# Designing a nanobody against a CAP-Gly domain-containing protein

The target is a CAP-Gly domain-containing protein from Micromonosporaceae: MDRDDADRYPYRDRDLERVRPSELRVGDLVAHAGPAGSRMYCGDPVTFVAWAGFDPTWNCDTYRVEYRARWGEGYFVNPDRMHVYRVKTASEA

The starting nanobody, numbered sequentially rather than by an antibody scheme: QVQLQESGGGLVQPGGSLRLSCAASGSIASYANVGWYRQAPGKQREPVAISDFLDFTDYAEPVKGRFTISRDNAQNKVYLQMNSLKPEDTAVYYCWLQKPLSPKFSWGQGTQVTVSS

Computed backbone of the complex, before any changes:
Amino acid sequence: MDRDDADRYPYRDRDLERVRPSELRVGDLVAHAGPAGSRMYCGDPVTFVAWAGFDPTWNCDTYRVEYRARWGEGYFVNPDRMHVYRVKTASEA
Amino acid sequence: QVQLQESGGGLVQPGGSLRLSCAASGSIASYANVGWYRQAPGKQREPVAISDFLDFTDYAEPVKGRFTISRDNAQNKVYLQMNSLKPEDTAVYYCWLQKPLSPKFSWGQGTQVTVSS
């Protein structure tokens, strides 16, 4: 394991919680996986969350979530049934 | 961009079983969300099963207890074990993969499953 990887991806499975996109708030850290199979994660701060329409295929609302990562800004648009992970807050540590 | 190809479909009698496979051209390691859709003639696509990178799985209600999604990250494959098949399960089945934290999805070409006596 590269020491730079451990510094860049300090979180582990136990630090994560599964959430619906609709539960995310600005400032939450969405978990982004590091090297394949390492089970190490970084937390990318959410910068925007909004309803993105109803998806008849998934039969639920979708949400656009924007975040800031080390390589730049990113976003996803997920049905609310398609969970993501966020880093647990300090009160849970 | 990961490319996906389904296989394992076919004609089967009610009550039978099939195992669908989905081969990916690149890594699908534990951080990718994967799943299956199906579409019957004249109907809208519907989700069937989801597996996420922390091994959480979810299923559409009509298939719960009968279908099982699994993934083999080392072989870059996703599977759908389908048991106790019913005529209502007749559809083209598509696997999909979401690039982590991205609006980009990859879908396969589909494999036909026909359940008929």

None of these binders has been made or tested, so every structure and outcome is a prediction.

## L to Y at position 54, F to Y at 56, D to Q at 58, P to L at 103

The reference, our best design so far, is the starting nanobody. Its L54, F56 and P103 rest on target Y85, R18 and Y75 respectively, while D58 grazes R81. What happens to predicted affinity with these substitutions?

It falls sharply. The variant has no reliable modelled pose, so contacts cannot explain why.

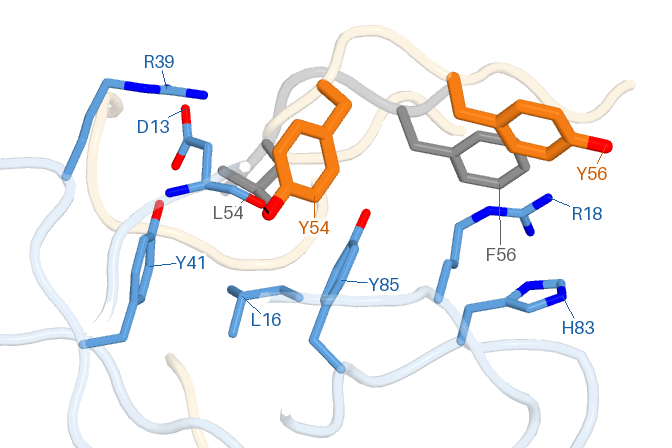
L to Y at 54 and F to Y at 56 near target R18 and Y85, with old side chains gray, new ones orange and target residues blue. Dashes in these pictures mark polar contacts in a single prediction; the text follows the consensus of the predictions, so the two can differ.

## S to H at position 27, L to F at 54, S to P at 102, P to R at 103

Binder L54 and P103 lie against target Y85 and Y75; S27 brushes A36, and S102 skims Y75 and F76. What do these changes do to predicted affinity?

They lower it greatly, again leaving no dependable pose. Both variants alter positions 54 and 103, but neither isolates a cause.

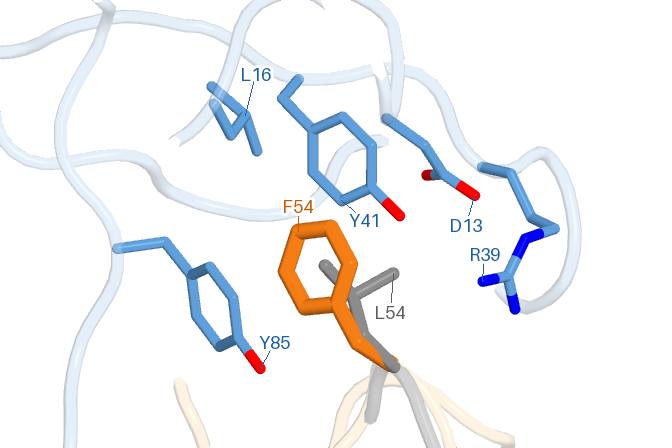
L to F at 54 beside target L16, Y41 and Y85.

## D to S at position 55, F to G at 56

Binder D55 has no lasting contact, and F56 leans on target R18. Would this variant hurt the binder's grip?

No, predicted binding holds about steady, and the reference stays. G56 hardly reaches R18, but that arginine gains a salt bridge with binder D52 and a hydrogen bond with the binder's T57 backbone. These may offset the missing ring.

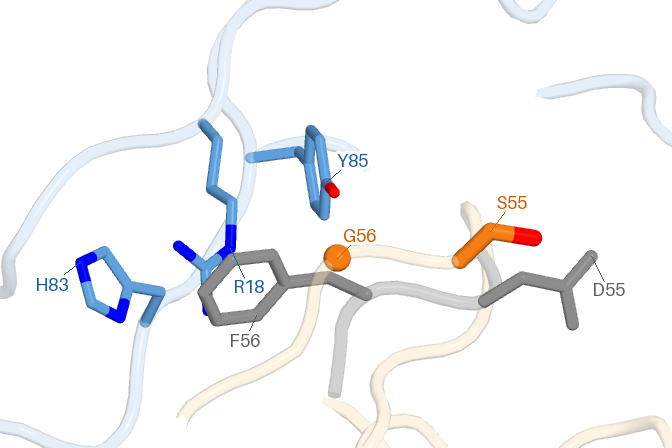
F to G at 56 and D to S at 55 near target R18 and Y85.

## N to M at position 33, W to F at 96, P to L at 100, L to Q at 101

Binder N33 grazes target M82 and H83, W96 covers W58 and M82, and P100 brushes H32. L101 nestles among target V30, H32, Y67 and F76, its backbone hydrogen-bonded to Y67. What verdict would you give this variant?

Unfavourable; predicted binding goes down. M33 packs more closely and F96 keeps the old partners, but Q101 loses V30 and Y67. A polar amide may suit this largely hydrophobic pocket poorly.

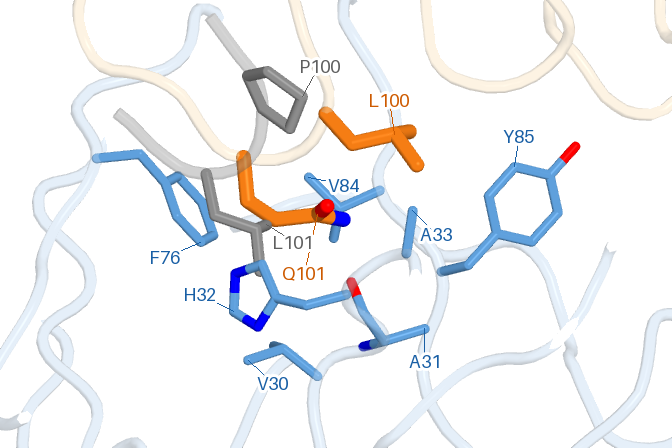
L to Q at 101 and P to L at 100 near target V30, H32 and F76.

## A to L at position 29, D to F at 52, W to A at 96, L to H at 101

Binder A29 touches target A36, D52 hydrogen-bonds to Y85, W96 covers W58 and M82, and L101 fills its pocket. Which direction does predicted binding move?

Steeply downward. H101 stays in the pocket, but L29 and A96 lose contact, and F52 trades the Y85 bond for packing on M82 and H83. The losses probably add up.

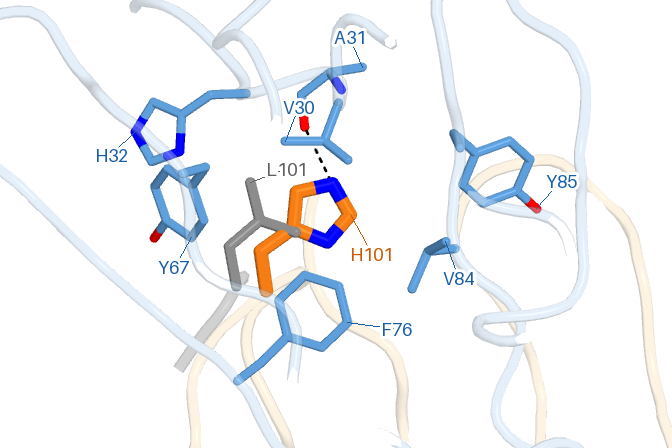
L to H at 101 among target V30, A31, Y67 and F76.

## S to T at position 27, Y to F at 31, N to F at 33, I to L at 50

Binder Y31 lies on target A33 and A36, and I50 on W58; S27 and N33 touch only lightly. Is an increase in affinity expected?

No; little change is expected, and the reference stands. Binder F33 settles on target M82 and H83, while F31 gives up A36 and L50 leaves W58. Gains and losses may cancel.

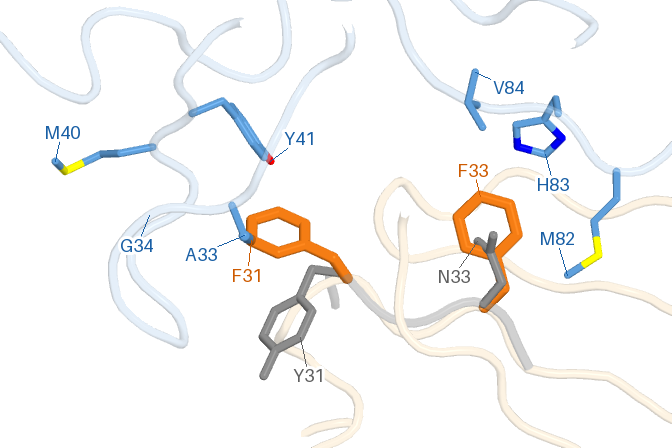
Y to F at 31 and N to F at 33 near target A33, M82 and H83.

## S to L at position 30, N to I at 33, F to Q at 53, L to Y at 54

Binder S30 has no steady partner, N33 grazes target M82 and H83, F53 rests on Y41 and Y85, and L54 on Y85. What happens to predicted affinity?

It falls. L30 reaches target A36 and Y54 adds a hydrogen bond to Y41, but Q53 is left with glancing contacts. The two target tyrosines may need a hydrophobic partner at 53.

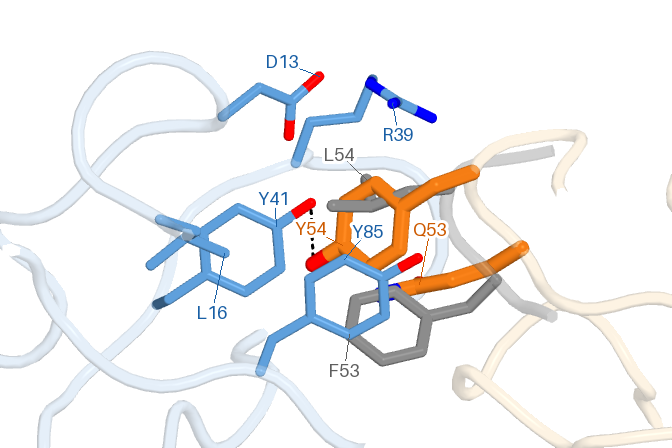
L to Y at 54 and F to Q at 53 beside target Y41 and Y85.

## Y to L at position 31, F to L at 53, F to L at 56, P to T at 103

Binder Y31 meets target A33 and A36, F53 meets Y41 and Y85, F56 meets R18, and P103 meets Y75. Can you tell what this variant does to predicted affinity?

It lowers it. L31 loses A36, and binder Y37 loses a hydrogen bond to target W58. Yet the other partners remain and new salt bridges form, so the contacts explain little.

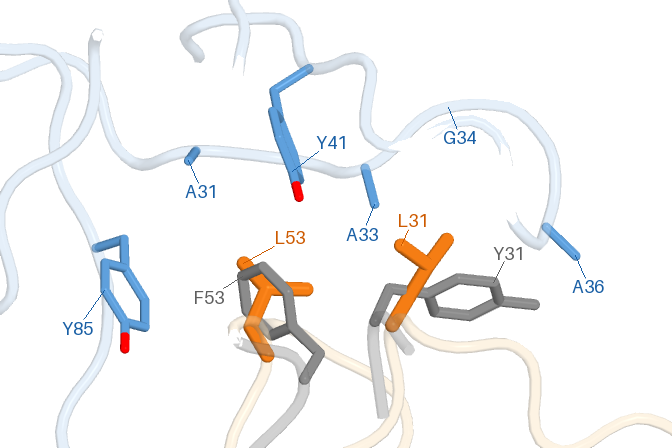
F to L at 53 and Y to L at 31 near target A33, Y41 and Y85.

## D to Y at position 52, F to D at 105

Binder D52 hydrogen-bonds to target Y85, and F105 lies against M82. Would replacing them hurt the grip?

Yes, predicted binding weakens greatly, with no trustworthy pose. Tyrosine may be too bulky at 52, or a charge unwelcome beside methionine.

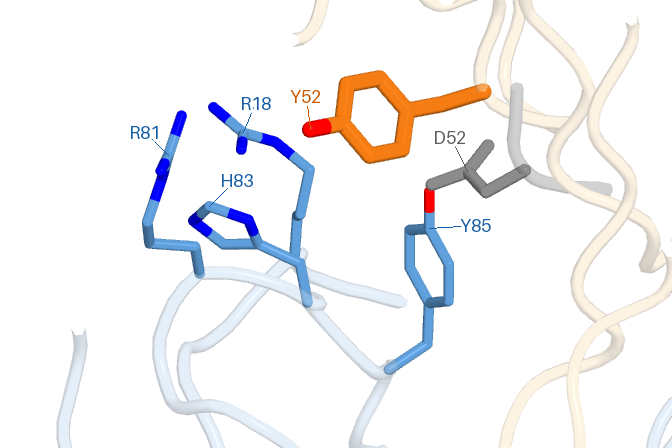
D to Y at 52 near target R18 and Y85.

## N to H at position 33, P to L at 103

Binder N33 skims target M82 and H83, and P103 sits on Y75. What is your verdict?

Unfavourable; predicted binding drops. Contacts actually grow: H33 hydrogen-bonds to the target's H83 backbone, and L103 spreads across Y75, F76 and V77. The cost may instead be proline's rigidity, which could shape the CDR3 loop.

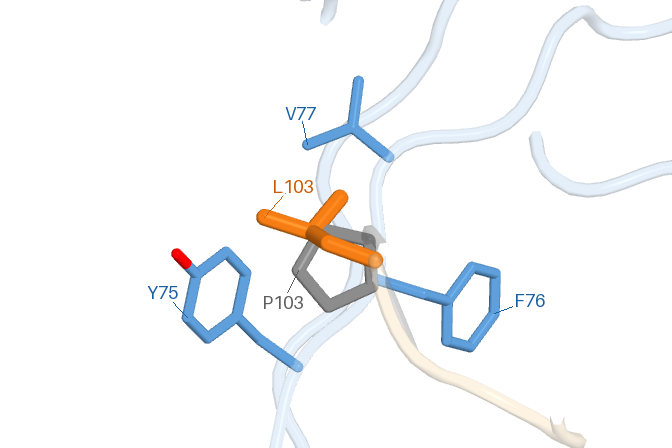
P to L at 103 against target Y75, F76 and V77.

## F to L at position 53, P to F at 100

Binder F53 rests on target Y41 and Y85, while P100 scarcely reaches H32. Which way does predicted binding move?

Upward, and this variant becomes the reference. L53 keeps both tyrosines, F100 packs against target H32 and A33, and binder D52 and D58 form salt bridges with R18. The new ring plausibly covers underused surface, though either substitution could contribute.

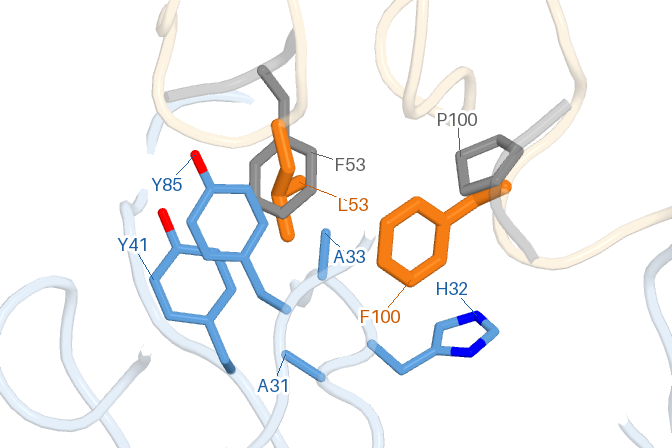
F to L at 53 and P to F at 100 near target H32, A33, Y41 and Y85.

## L to E at position 54, L to Q at 101

Binder L54 now contacts target D13, L16, Y41 and Y85, and L101 occupies its pocket. Is affinity expected to increase?

No; a large decrease is expected. The pose shifts, E54 keeps only faint contacts, and Q101 loses V30 and H32 despite a new hydrogen bond. Both sites probably prefer hydrophobic groups, and target D13 may repel glutamate.

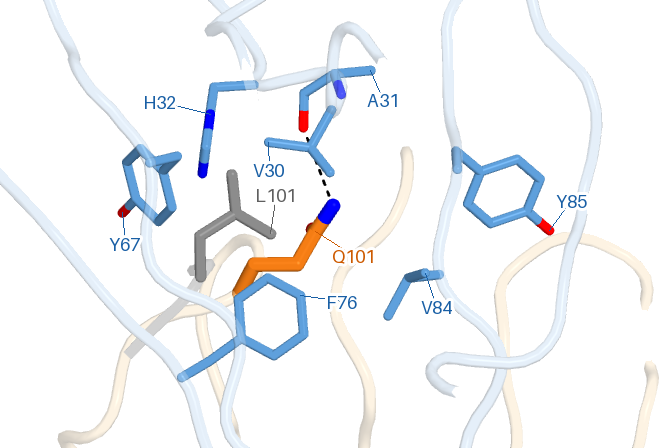
L to Q at 101 among target A31, Y67, F76 and V84.

## N to H at position 33, D to G at 55, F to G at 56, Q to R at 98

In the reference, binder N33 touches target M82, D55 forms a salt bridge with R39, F56 leans on R18, and Q98 hydrogen-bonds to N78. What happens to predicted affinity?

It rises, giving a new reference. H33 bonds to the target's H83 backbone, and R98 keeps N78. The glycines surrender their contacts but may let CDR2 settle, as the binder's T57 backbone bonds to R18 and D58 switches to R81. H33 also appeared in a weaker variant, so it guarantees nothing.

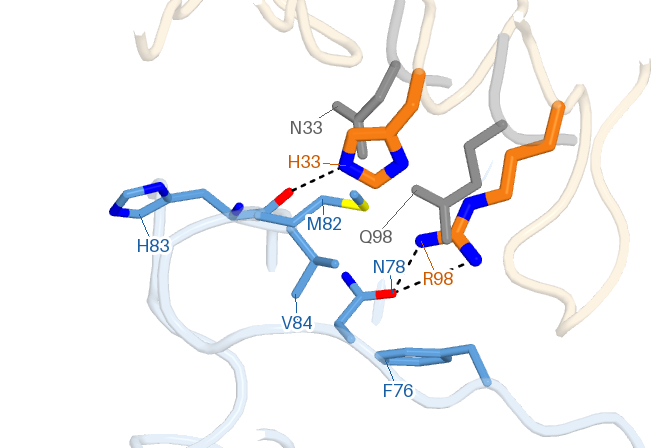
N to H at 33 and Q to R at 98 near target N78, M82 and H83.

## S to G at position 30, Y to F at 31, D to V at 58, F to G at 105

Binder S30 brushes target A33, G34 and A36, and Y31 now lacks a steady partner. D58 pairs with target R81, and F105 lies on M82. What does this set do to predicted affinity?

It raises it, and all four substitutions carry forward. Binder V58 packs against target W58 and R81, while G105 loses contact. Hydrophobic packing may outweigh the lost salt bridge, although valine is not tested alone.

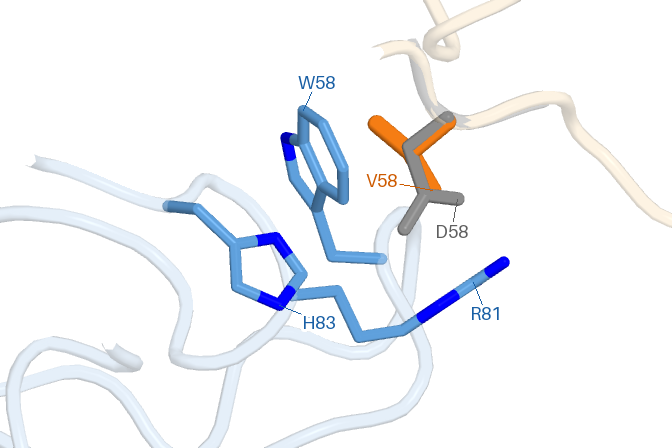
D to V at 58 beside target W58 and R81.

## G to D at position 56, Y to K at 59, R to Y at 98, S to P at 102

Binder G56 and S102 touch lightly, Y59's backbone bonds to target R81, and R98 bonds to N78. Would this variant hurt the grip?

Yes, predicted binding weakens markedly. D56 gains a salt bridge with R18, but the bonds from binder positions 57, 59 and 98 disappear, probably costing more than it returns.

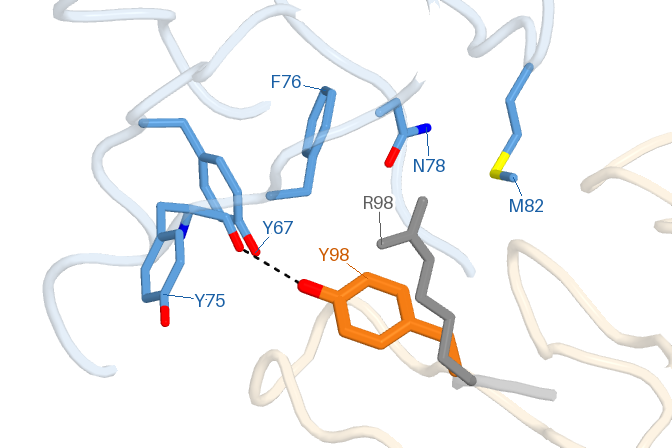
R to Y at 98 near target Y67, F76 and N78.

## L to F at position 53, R to Q at 98

Binder L53 fits against target A31, Y41 and Y85, and R98 bonds to N78. What verdict would you give restoring both starting residues?

Strongly unfavourable; predicted binding drops steeply. Q98 still bonds to N78, but F53 exchanges A31 for L16, and binder I50, L54 and V58 each lose a contact. The larger ring may displace CDR2, though losing arginine could also matter.

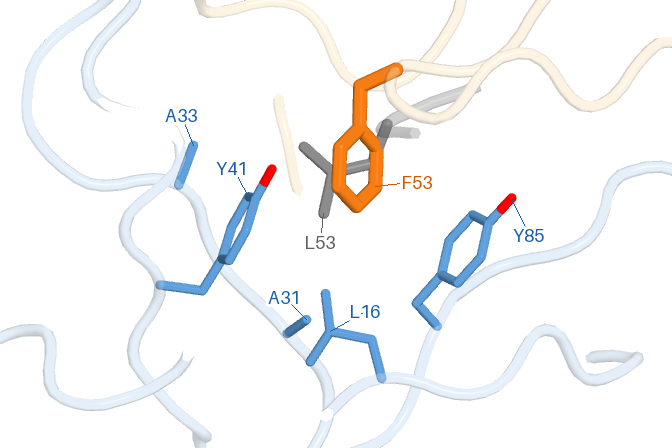
L to F at 53 near target L16, A31, Y41 and Y85.

## D to E at position 52, V to T at 58, R to K at 98, P to G at 103

Binder D52 links target R18 and Y85, V58 meets W58 and R81, R98 bonds to N78, and P103 rests on Y75. Which direction does predicted binding move?

Far downward, with no credible pose to explain it. Preserving charge at 52 and 98 is not enough here; side-chain length or loop stiffness may matter too.

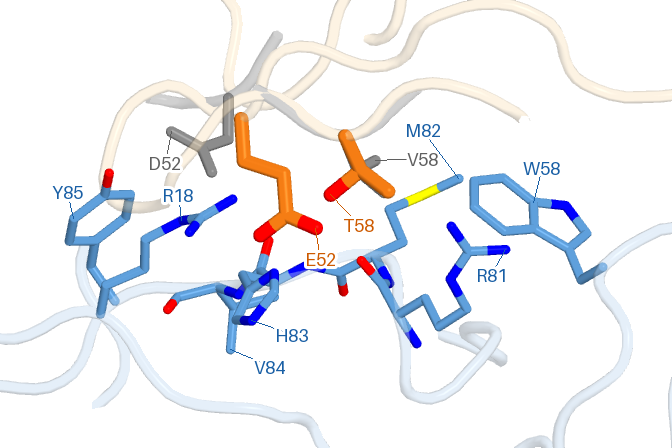
D to E at 52 and V to T at 58, laid onto the reference pose near target R18, W58, R81 and Y85.

## S to T at position 27, A to L at 29, T to F at 57, F to Y at 100

Binder S27 and A29 touch target A36, T57's backbone bonds to R18, and F100 lies against H32 and W71. Is an increase in affinity expected?

No; a large decrease is expected. Y100 keeps both partners, but L29 leaves A36 and F57 loses the backbone bond. Larger side chains at 29 and 57 may disturb these close approaches.

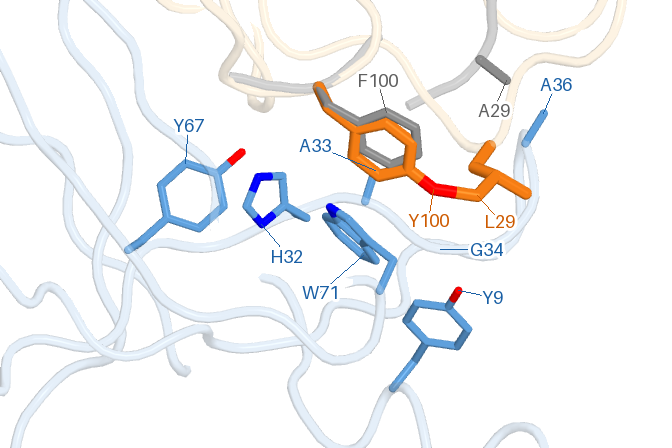
F to Y at 100 and A to L at 29 near target H32, A36 and W71.

## What this target wants from a binder

The best design is the reference reached by introducing G30, F31, V58 and G105. It has a confidently modelled interface and is predicted to bind far better than the starting nanobody.

Its sequence: QVQLQESGGGLVQPGGSLRLSCAASGSIAGFAHVGWYRQAPGKQREPVAISDLLGGTVYAEPVKGRFTISRDNAQNKVYLQMNSLKPEDTAVYYCWLRKFLSPKGSWGQGTQVTVSS

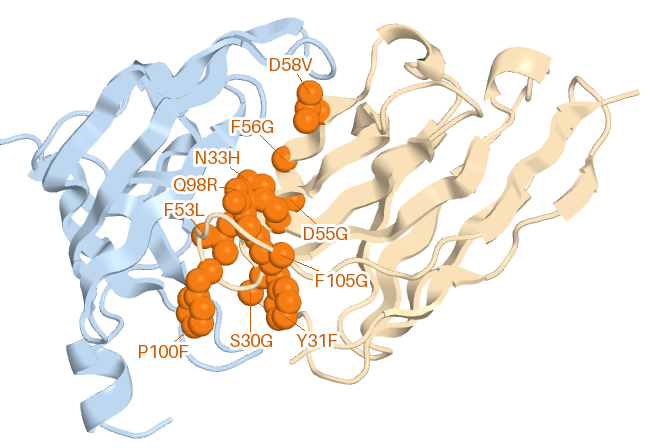
The final complex, with the target pale blue, the binder pale orange and side chains that differ from the start as orange spheres.

Because substitutions come in groups, these preferences are inferences. The predictions favor hydrophobic side chains of matching size: binder L101 in the pocket of target V30, H32, Y67, F76 and V84; F100 against H32 and W71; L53 and L54 on Y41 and Y85; and I50 and V58 against W58. Binder W96 covers target M82, while small A29 fits against A36.

They also favor well-placed polar links: binder D52 to target R18 and Y85, H33 to the H83 backbone, R98 to N78, and the binder's backbone at 57 and 59 to R18 and R81. Glycines at 55 and 56 and proline at 103 may support the loop shapes.

The predictions argue against polar replacements at 53, 54 and 101, extra bulk at 29 or 57, and replacing D52 or P103. They give no reason to chase an added contact at the expense of those already in place.